The target was a GntR-family transcriptional regulator from Eubacteriales, possibly a single domain of the full protein. The binding site lay in its N-terminal half, across two helices and the loops between them, and the binder was an antibody Fv.

Target sequence: MIQINYRDSRPIYEQIKDGIRKLIVQGIMESNEKLPSVRELATSLTINPNTIQRAYRELEAEGYVYTVKGKGCFVAGIPEENSARKSELLKQVADISEELKFMGTKKEDIFAVIDKVWNSK

Starting Fv: VH: EVKLVESGGDLVKPGGSLKLSCAASGFTFSDYRMSWVRQTPDKRLEWVATINSDGGQTYYPDSVKGRFTISRDNAKNTLYLQMSSLKSEDTAMYYCAREQYGILDVDIYWGQGTTVTVSS VL: DIELTQSPSSLTVTAGEKVTMSCKSSQSLDIGGLGLSAFTWYQQKPGQPPKLLIYWATKRASGVPDRFTGSGSGRDFTLTISSVQAEDLAVYYCQNFLGFVWTFGAGTKLELK

In silico complex, binder last:
Amino acid sequence: MIQINYRDSRPIYEQIKDGIRKLIVQGIMESNEKLPSVRELATSLTINPNTIQRAYRELEAEGYVYTVKGKGCFVAGIPEENSARKSELLKQVADISEELKFMGTKKEDIFAVIDKVWNSK
Amino acid sequence: EVKLVESGGDLVKPGGSLKLSCAASGFTFSDYRMSWVRQTPDKRLEWVATINSDGGQTYYPDSVKGRFTISRDNAKNTLYLQMSSLKSEDTAMYYCAREQYGILDVDIYWGQGTTVTVSS
Amino acid sequence: DIELTQSPSSLTVTAGEKVTMSCKSSQSLDIGGLGLSAFTWYQQKPGQPPKLLIYWATKRASGVPDRFTGSGSGRDFTLTISSVQAEDLAVYYCQNFLGFVWTFGAGTKLELK
């Protein structure tokens, strides 16, 4: 049921990171919730535990999770004021907006899309 | 084993107040996000409130925001719903629900419910 | 707000028949990565609370018979009962849990002739 998408060109550890980040951002996993152990998730996905370990290490470096020695890995929440990740995301918004502007999209149309995001719960 | 027992449902007049309780047992209550969901007489299900495991964050739909307050006492393993300014459309069976924990073995459990009737 | 539209509103069938019911979301429920959809099916028998039937759109909850199959992704989800039994008389609700908000479909009532 939880599965790797082998049609996706991204490395498996990136797919795992993306999935877990989205579970956290979408509120499905809350702060301080325990993630599956490396062994549990590797068994569930039928993949090498080292791939899970890498994904967890990188998520921790990004500020999405934290490790408690002897207890496991836990949700840290959405990184607030994480300048590196936030700056990357803002650059992507700028790039997307520039392409839309080139295509003749009105600024008001872009604002309407953003307003929907800010007004959703 | 997992047990959620709602209480406090009653007949009240519009504008009145009522406090519901949900006694939890058979699991580590403080690990779980908890919700109230109601079922109106036409059998529609409507989410009413959610509270994070430590009680630090609460969430409500617009239909009850400002009138209902979800809270919890982790020392007593009890979830609460304080309802005020009750309206006839608040008439429903109110369920206490334990939300999922983790992503691999999802288990969502609902209590038996308690009936709130708002009628003049 | 994410709206869930269930169809049909009711079904009347004979025991042993195959039944299919639909739930459509106004927005994609894909979480991305790991192939997950923020989507659940519940079964509610008369006089009982809703009971978890299918989670992540496709995974049967513990104790749910193999005749129940959840499928779909994105915005379109289907519950199939391969051979309906008398005990399957219930209302079936779909649920979205994307974000911090739960929304439910209006239900599909299953009745036997």

Heavy- and light-chain residues carry the prefixes H: and L:, and target residues carry none. Numbering runs sequentially along each chain and follows no antibody convention. All structures and outcomes here were computed, and none was tested at the bench.

The first variant combined H:N52Y in CDR-H2 with L:L98N in CDR-L3, where the original side chains only grazed Glu30 and Gln26, respectively. The resulting complex was predicted to be tighter than the starting one, and the variant became the current lead. H:Tyr52 packed against Glu30 and L:Asn98 against Gln26. The larger ring may have filled spare space, but this comparison could not divide the credit between the swaps.

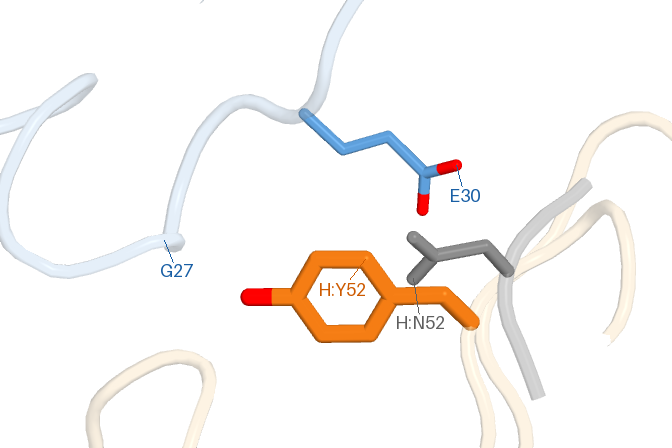
H:N52Y near Gly27 and Glu30, with the old side chain gray, the new one orange and target residues blue. Throughout, dashed lines are the polar contacts of just the one model drawn; the discussion ignores those that don't recur across predictions.

H:R33A shortened a CDR-H1 arginine that hydrogen-bonded to the backbone of Gly27 and Ile28 and formed a salt bridge with Glu30. The prediction was severely impaired binding. No reliable pose emerged, probably because a methyl group could replace none of these polar links.

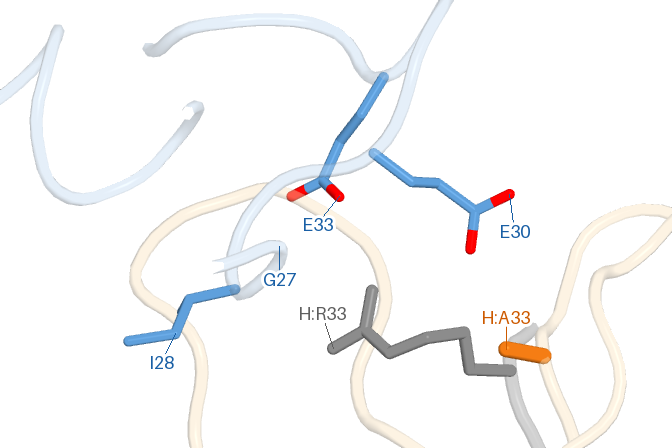
H:R33A laid onto the earlier pose, with Gly27, Ile28, Glu30 and Glu33.

L:F100K replaced a CDR-L3 ring resting on Gln26 and Gly27. The binder bearing it was predicted to perform like the current lead, and the swap was not kept. The lysine found no lasting contact, which suggested that the ring's packing contributed little.

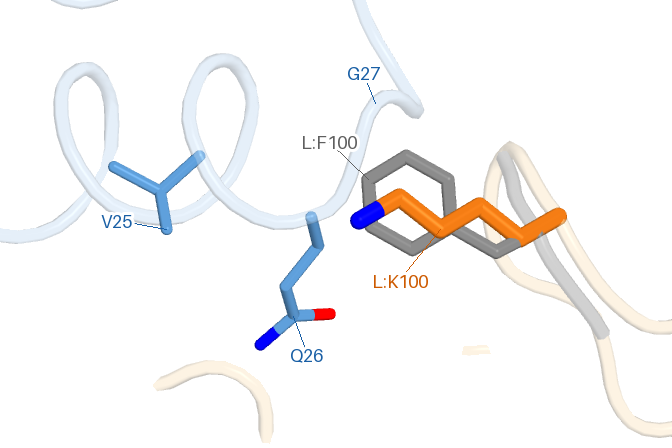
L:F100K beside Val25, Gln26 and Gly27.

L:I31Y, in CDR-L1, was paired with L:F100H. The isoleucine packed against Lys22 and Leu23, and the phenylalanine against Gln26 and Gly27. Relative to the current lead, the pair seemed to disfavor complex formation in the model. L:Tyr31 added packing on Gln26 and Ile28 and a hydrogen bond to Gln26, while L:His100 scarcely reached the target. Since position 100 had tolerated lysine, the bulky tyrosine was the likelier cause, despite its extra contacts.

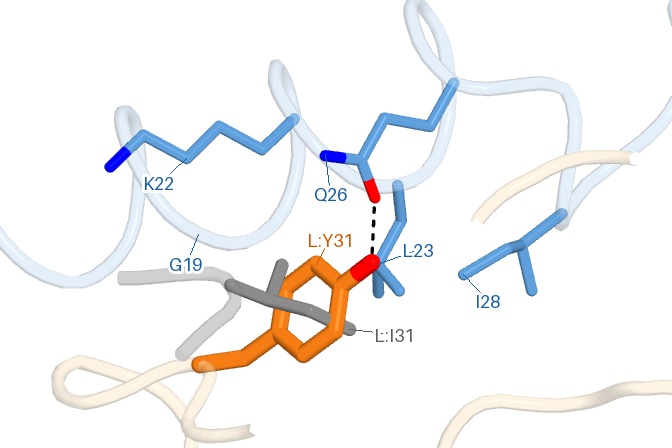
L:I31Y among Gly19, Lys22, Leu23, Gln26 and Ile28.

L:L34P altered a CDR-L1 leucine that lay against Ile2, Ile16, Gly19 and Leu45 and shared a backbone hydrogen bond with Gln3. With this swap, the binder was expected to bind far less tightly. It had no convincing pose. Proline lacks an amide hydrogen and restricts the backbone, so it may have distorted the loop as well as removing hydrophobic contact.

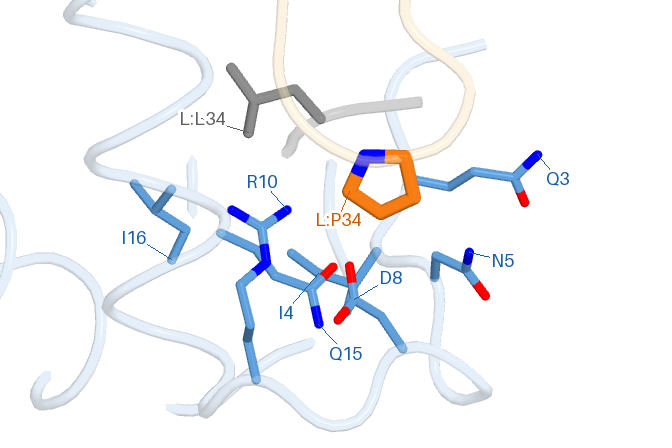
L:L34P laid onto the earlier pose, with target residues including Gln3, Ile4, Gln15 and Ile16.

L:G32E added an acidic side chain to CDR-L1 where glycine had only brushed Asp18 and Gly19. The modelled complex was tighter than that of the current lead, and the swap was carried forward. L:Glu32 formed a salt bridge with Lys22, and the backbone of L:Asp30 gained a hydrogen bond to the same residue. Charge complementarity plausibly accounted for the gain.

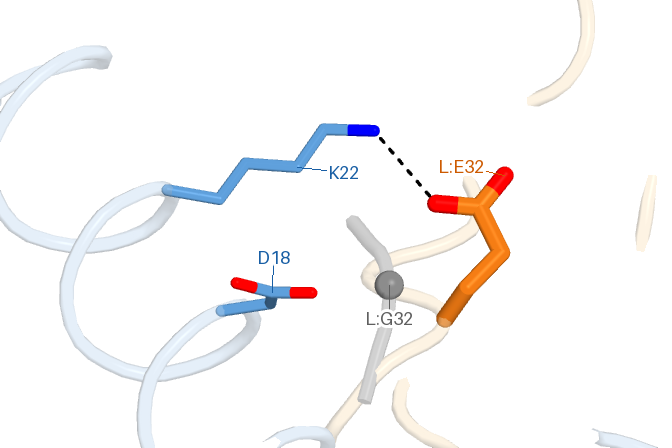
L:G32E with Asp18 and Lys22.

H:S53A removed the hydroxyl of a CDR-H2 serine that hydrogen-bonded to Glu30 through both side chain and backbone. The model indicated greatly impaired binding. Only the backbone bond survived, and H:Tyr101 lost its hold on Glu33 and Lys34. The hydroxyl thus appeared important for securing Glu30.

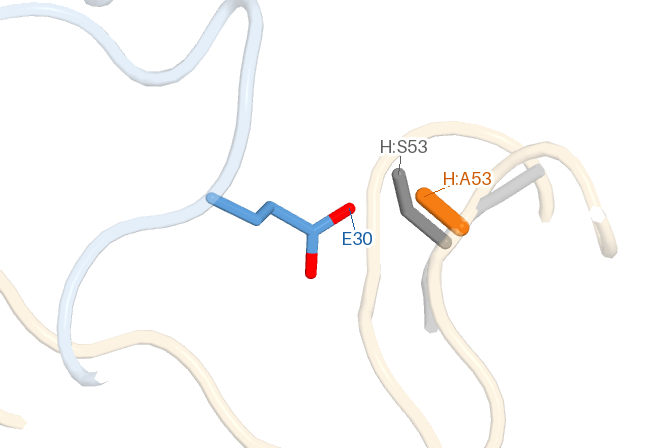
H:S53A beside Glu30.

H:R33N placed a short, neutral amide at the position that linked Gly27, Ile28 and Glu30. This binder was predicted to underperform the current lead by a wide margin. As with alanine, no dependable pose was found. Polarity alone apparently could not substitute for arginine's reach and charge.

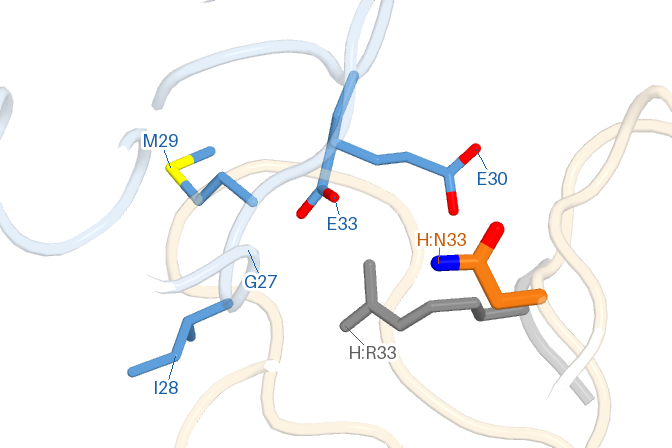
H:R33N laid onto the earlier pose, with Gly27 through Glu30 and Glu33.

H:Y101A was combined with L:L36M. The CDR-H3 tyrosine packed on Glu33 and Lys34 and hydrogen-bonded to the Lys34 backbone, while the CDR-L1 leucine touched Ile2. Against the current lead, the pair was computed to disfavor complex formation. Neither replacement held a stable contact, and the L:Glu32 salt bridge disappeared. Any of these losses could have contributed.

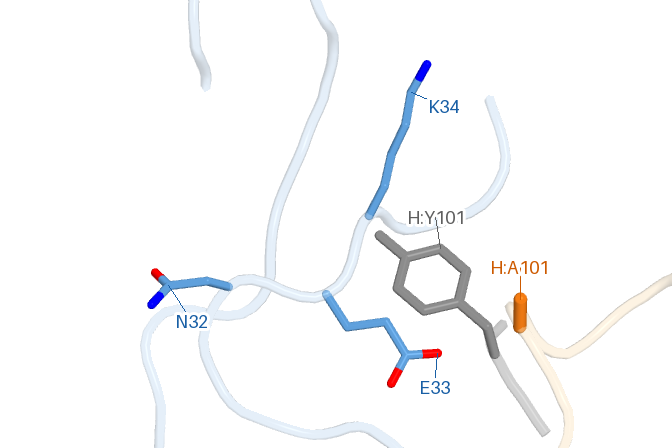
H:Y101A near Asn32, Glu33 and Lys34.

L:N98L restored the original leucine where asparagine packed against Gln26. The binder was expected to bind about as tightly, and asparagine stayed. Leucine packed on Gln26 too, which suggested that H:N52Y had supplied most of the first variant's gain.

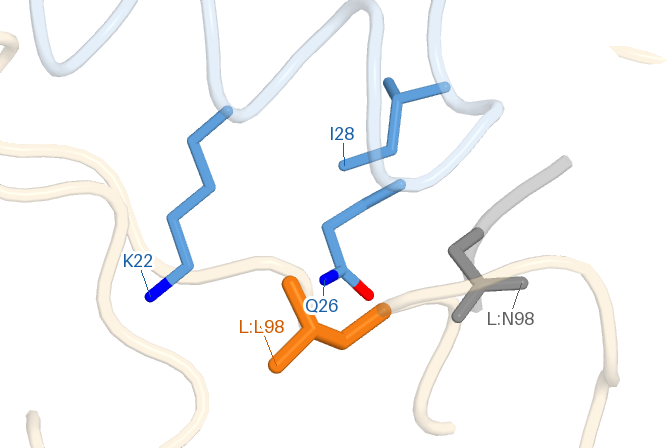
L:N98L with Lys22, Gln26 and Ile28, the old binder laid onto the new pose.

L:F39L and L:G99T were tried together. The phenylalanine had no persistent target contact, whereas the CDR-L3 glycine made a backbone hydrogen bond with Gln26. The predicted complex was weaker than that of the current lead. L:Leu39 remained out of contact, and L:Thr99 lost the bond. The branched threonine may have disturbed the loop, though an indirect effect of L:F39L could not be excluded.

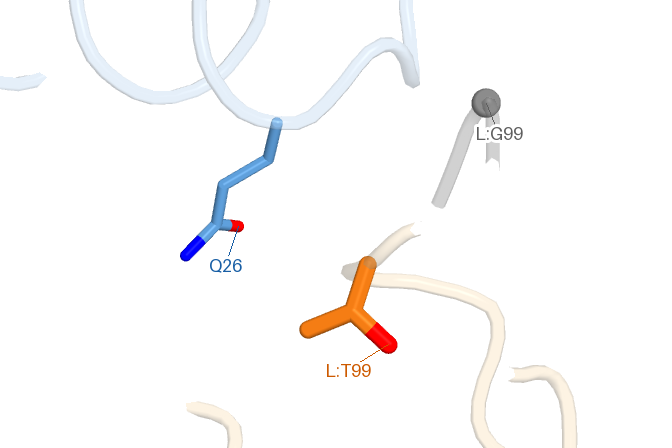
L:G99T beside Gln26, the old binder laid onto the new pose.

H:Q100K changed a CDR-H3 glutamine that made only glancing contact with Ile28. The calculation pointed to improved binding, and this variant became the current lead. H:Lys100 just reached Glu33, H:Tyr52 gained a hydrogen bond to the Gly27 backbone, and H:Tyr101 shifted from Glu33 and Lys34 to Ile28. The preceding, weaker variant had shown the same two tyrosine changes, so the contacts did not explain the gain. Longer-range attraction to Glu33 was one possibility.

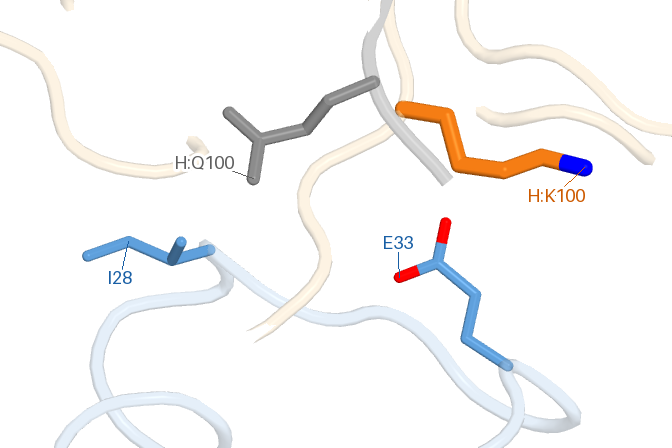
H:Q100K with Ile28 and Glu33.

H:R33K was paired with L:N98Y. The arginine engaged Gly27, Ile28 and Glu30, while the asparagine now only skimmed Gln26 and Ile28. The binder bearing both was predicted to underperform the current lead. H:Lys33 kept the backbone hydrogen bonds but lost the salt bridge. L:Tyr98 packed on Lys22 and Gln26 and hydrogen-bonded to Lys22, which lost its bond to L:Asp30. Lysine may have been an incomplete stand-in for arginine, but neither swap was isolated.

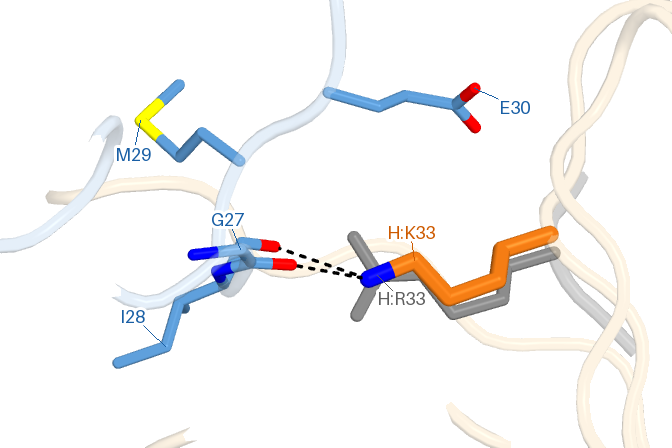
H:R33K with Gly27, Ile28, Met29 and Glu30.

L:N98L was next combined with L:G99S, replacing the lightly touching asparagine and the glycine bonded to the Gln26 backbone. Relative to the current lead, these swaps seemed to leave modelled complex formation unaffected, and they were not kept. Both new residues made marginal contact. The Gln26 backbone bond and the H:Arg33 salt bridge were lost without evident cost, so neither loss alone was a secure explanation for earlier results.

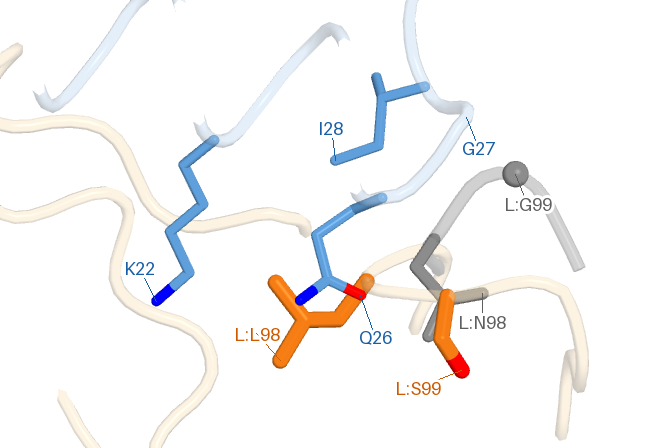
L:N98L and L:G99S near Lys22, Gln26, Gly27 and Ile28.

H:S53Y put a large ring in place of the serine that held Glu30 by two hydrogen bonds. With it, the binder was expected to bind much less tightly. Tyrosine packed on Glu30 but made neither bond, presumably because its hydroxyl sat too far from the backbone and its ring crowded the site.

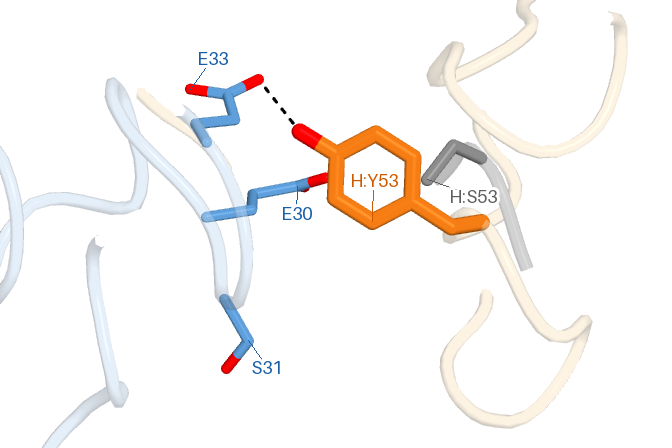
H:S53Y with Glu30, Ser31 and Glu33.

L:F100K was tested again in the newer background, where the ring still lay on Gln26 and Gly27. The complex was predicted to be about as tight as that of the current lead, and phenylalanine remained. Lysine again made no sustained contact, supporting the view that this position was permissive.

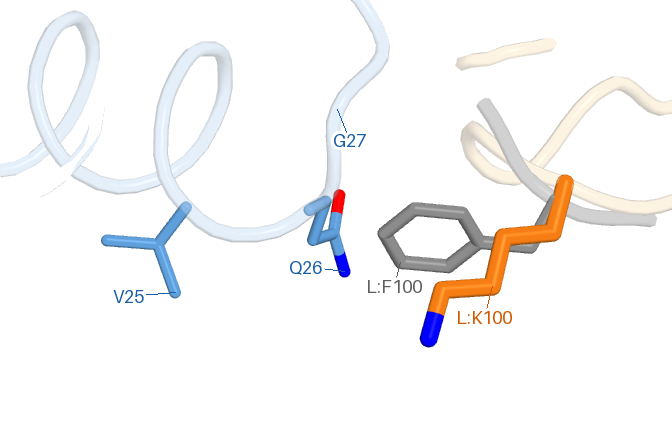
L:F100K near Val25, Gln26 and Gly27.

H:S53N offered an amide in place of the serine hydroxyl bonded to Glu30. The model indicated impaired binding, though less severely than with alanine or tyrosine. Asparagine kept both hydrogen bonds and added packing, so the contacts alone did not account for the decline. The site probably suited a donor of serine's size and geometry.

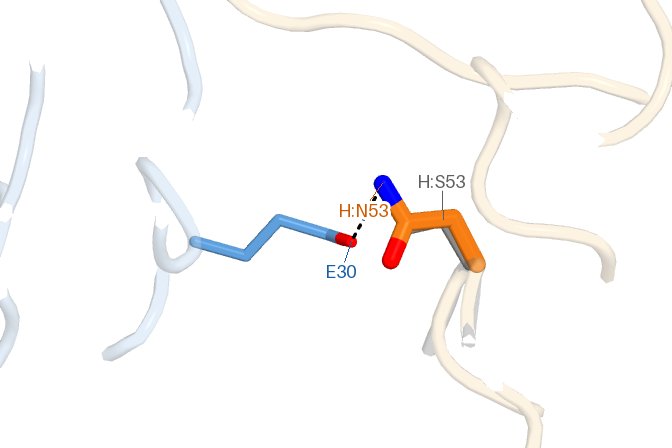
H:S53N beside Glu30.

The best design overall was therefore the H:Q100K variant, which also carried H:N52Y, L:G32E and L:L98N. It was predicted to bind far better than the starting Fv, with moderate confidence in the modelled interface.

Final Fv: VH: EVKLVESGGDLVKPGGSLKLSCAASGFTFSDYRMSWVRQTPDKRLEWVATIYSDGGQTYYPDSVKGRFTISRDNAKNTLYLQMSSLKSEDTAMYYCAREKYGILDVDIYWGQGTTVTVSS VL: DIELTQSPSSLTVTAGEKVTMSCKSSQSLDIEGLGLSAFTWYQQKPGQPPKLLIYWATKRASGVPDRFTGSGSGRDFTLTISSVQAEDLAVYYCQNFNGFVWTFGAGTKLELK

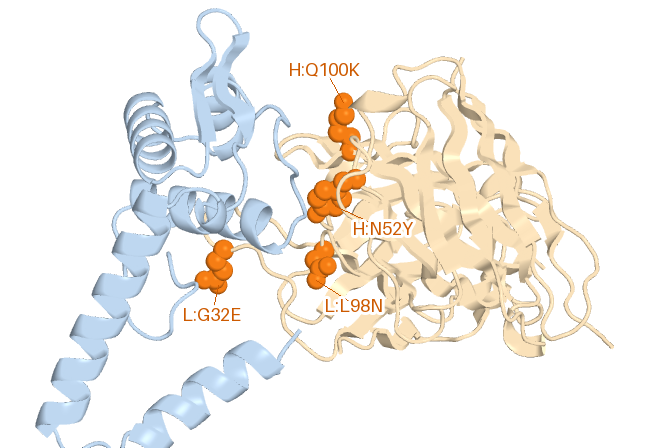
The final complex, with the target pale blue, the binder pale orange and side chains that differ from the start as orange spheres.

Taken together, the predictions favored a precise polar grip on the target's loop from Gly27 to Glu30. This called for the long, cationic arginine at H:33 and the small hydroxyl of serine at H:53, with tyrosine at H:52 probably helping. Beside it lay a hydrophobic surface, where L:Ile31, L:Leu34 and H:Ile103 gathered around Leu23, L:Phe97 and H:Tyr101 covered Ile28, and H:Leu104 rested on Pro36 and Glu40. At the margins, the models favored an acid at L:32 near Lys22 and a base at H:100 near Glu33, although neither formed a steady salt bridge in the final pose. L:98 and L:100 tolerated some variation. The predictions argued against shortening and neutralizing H:Arg33, replacing H:Ser53 or placing proline at L:34. Less certainly, because they were tested only in pairs, tyrosine at L:31, threonine at L:99 and alanine at H:101 were also best avoided.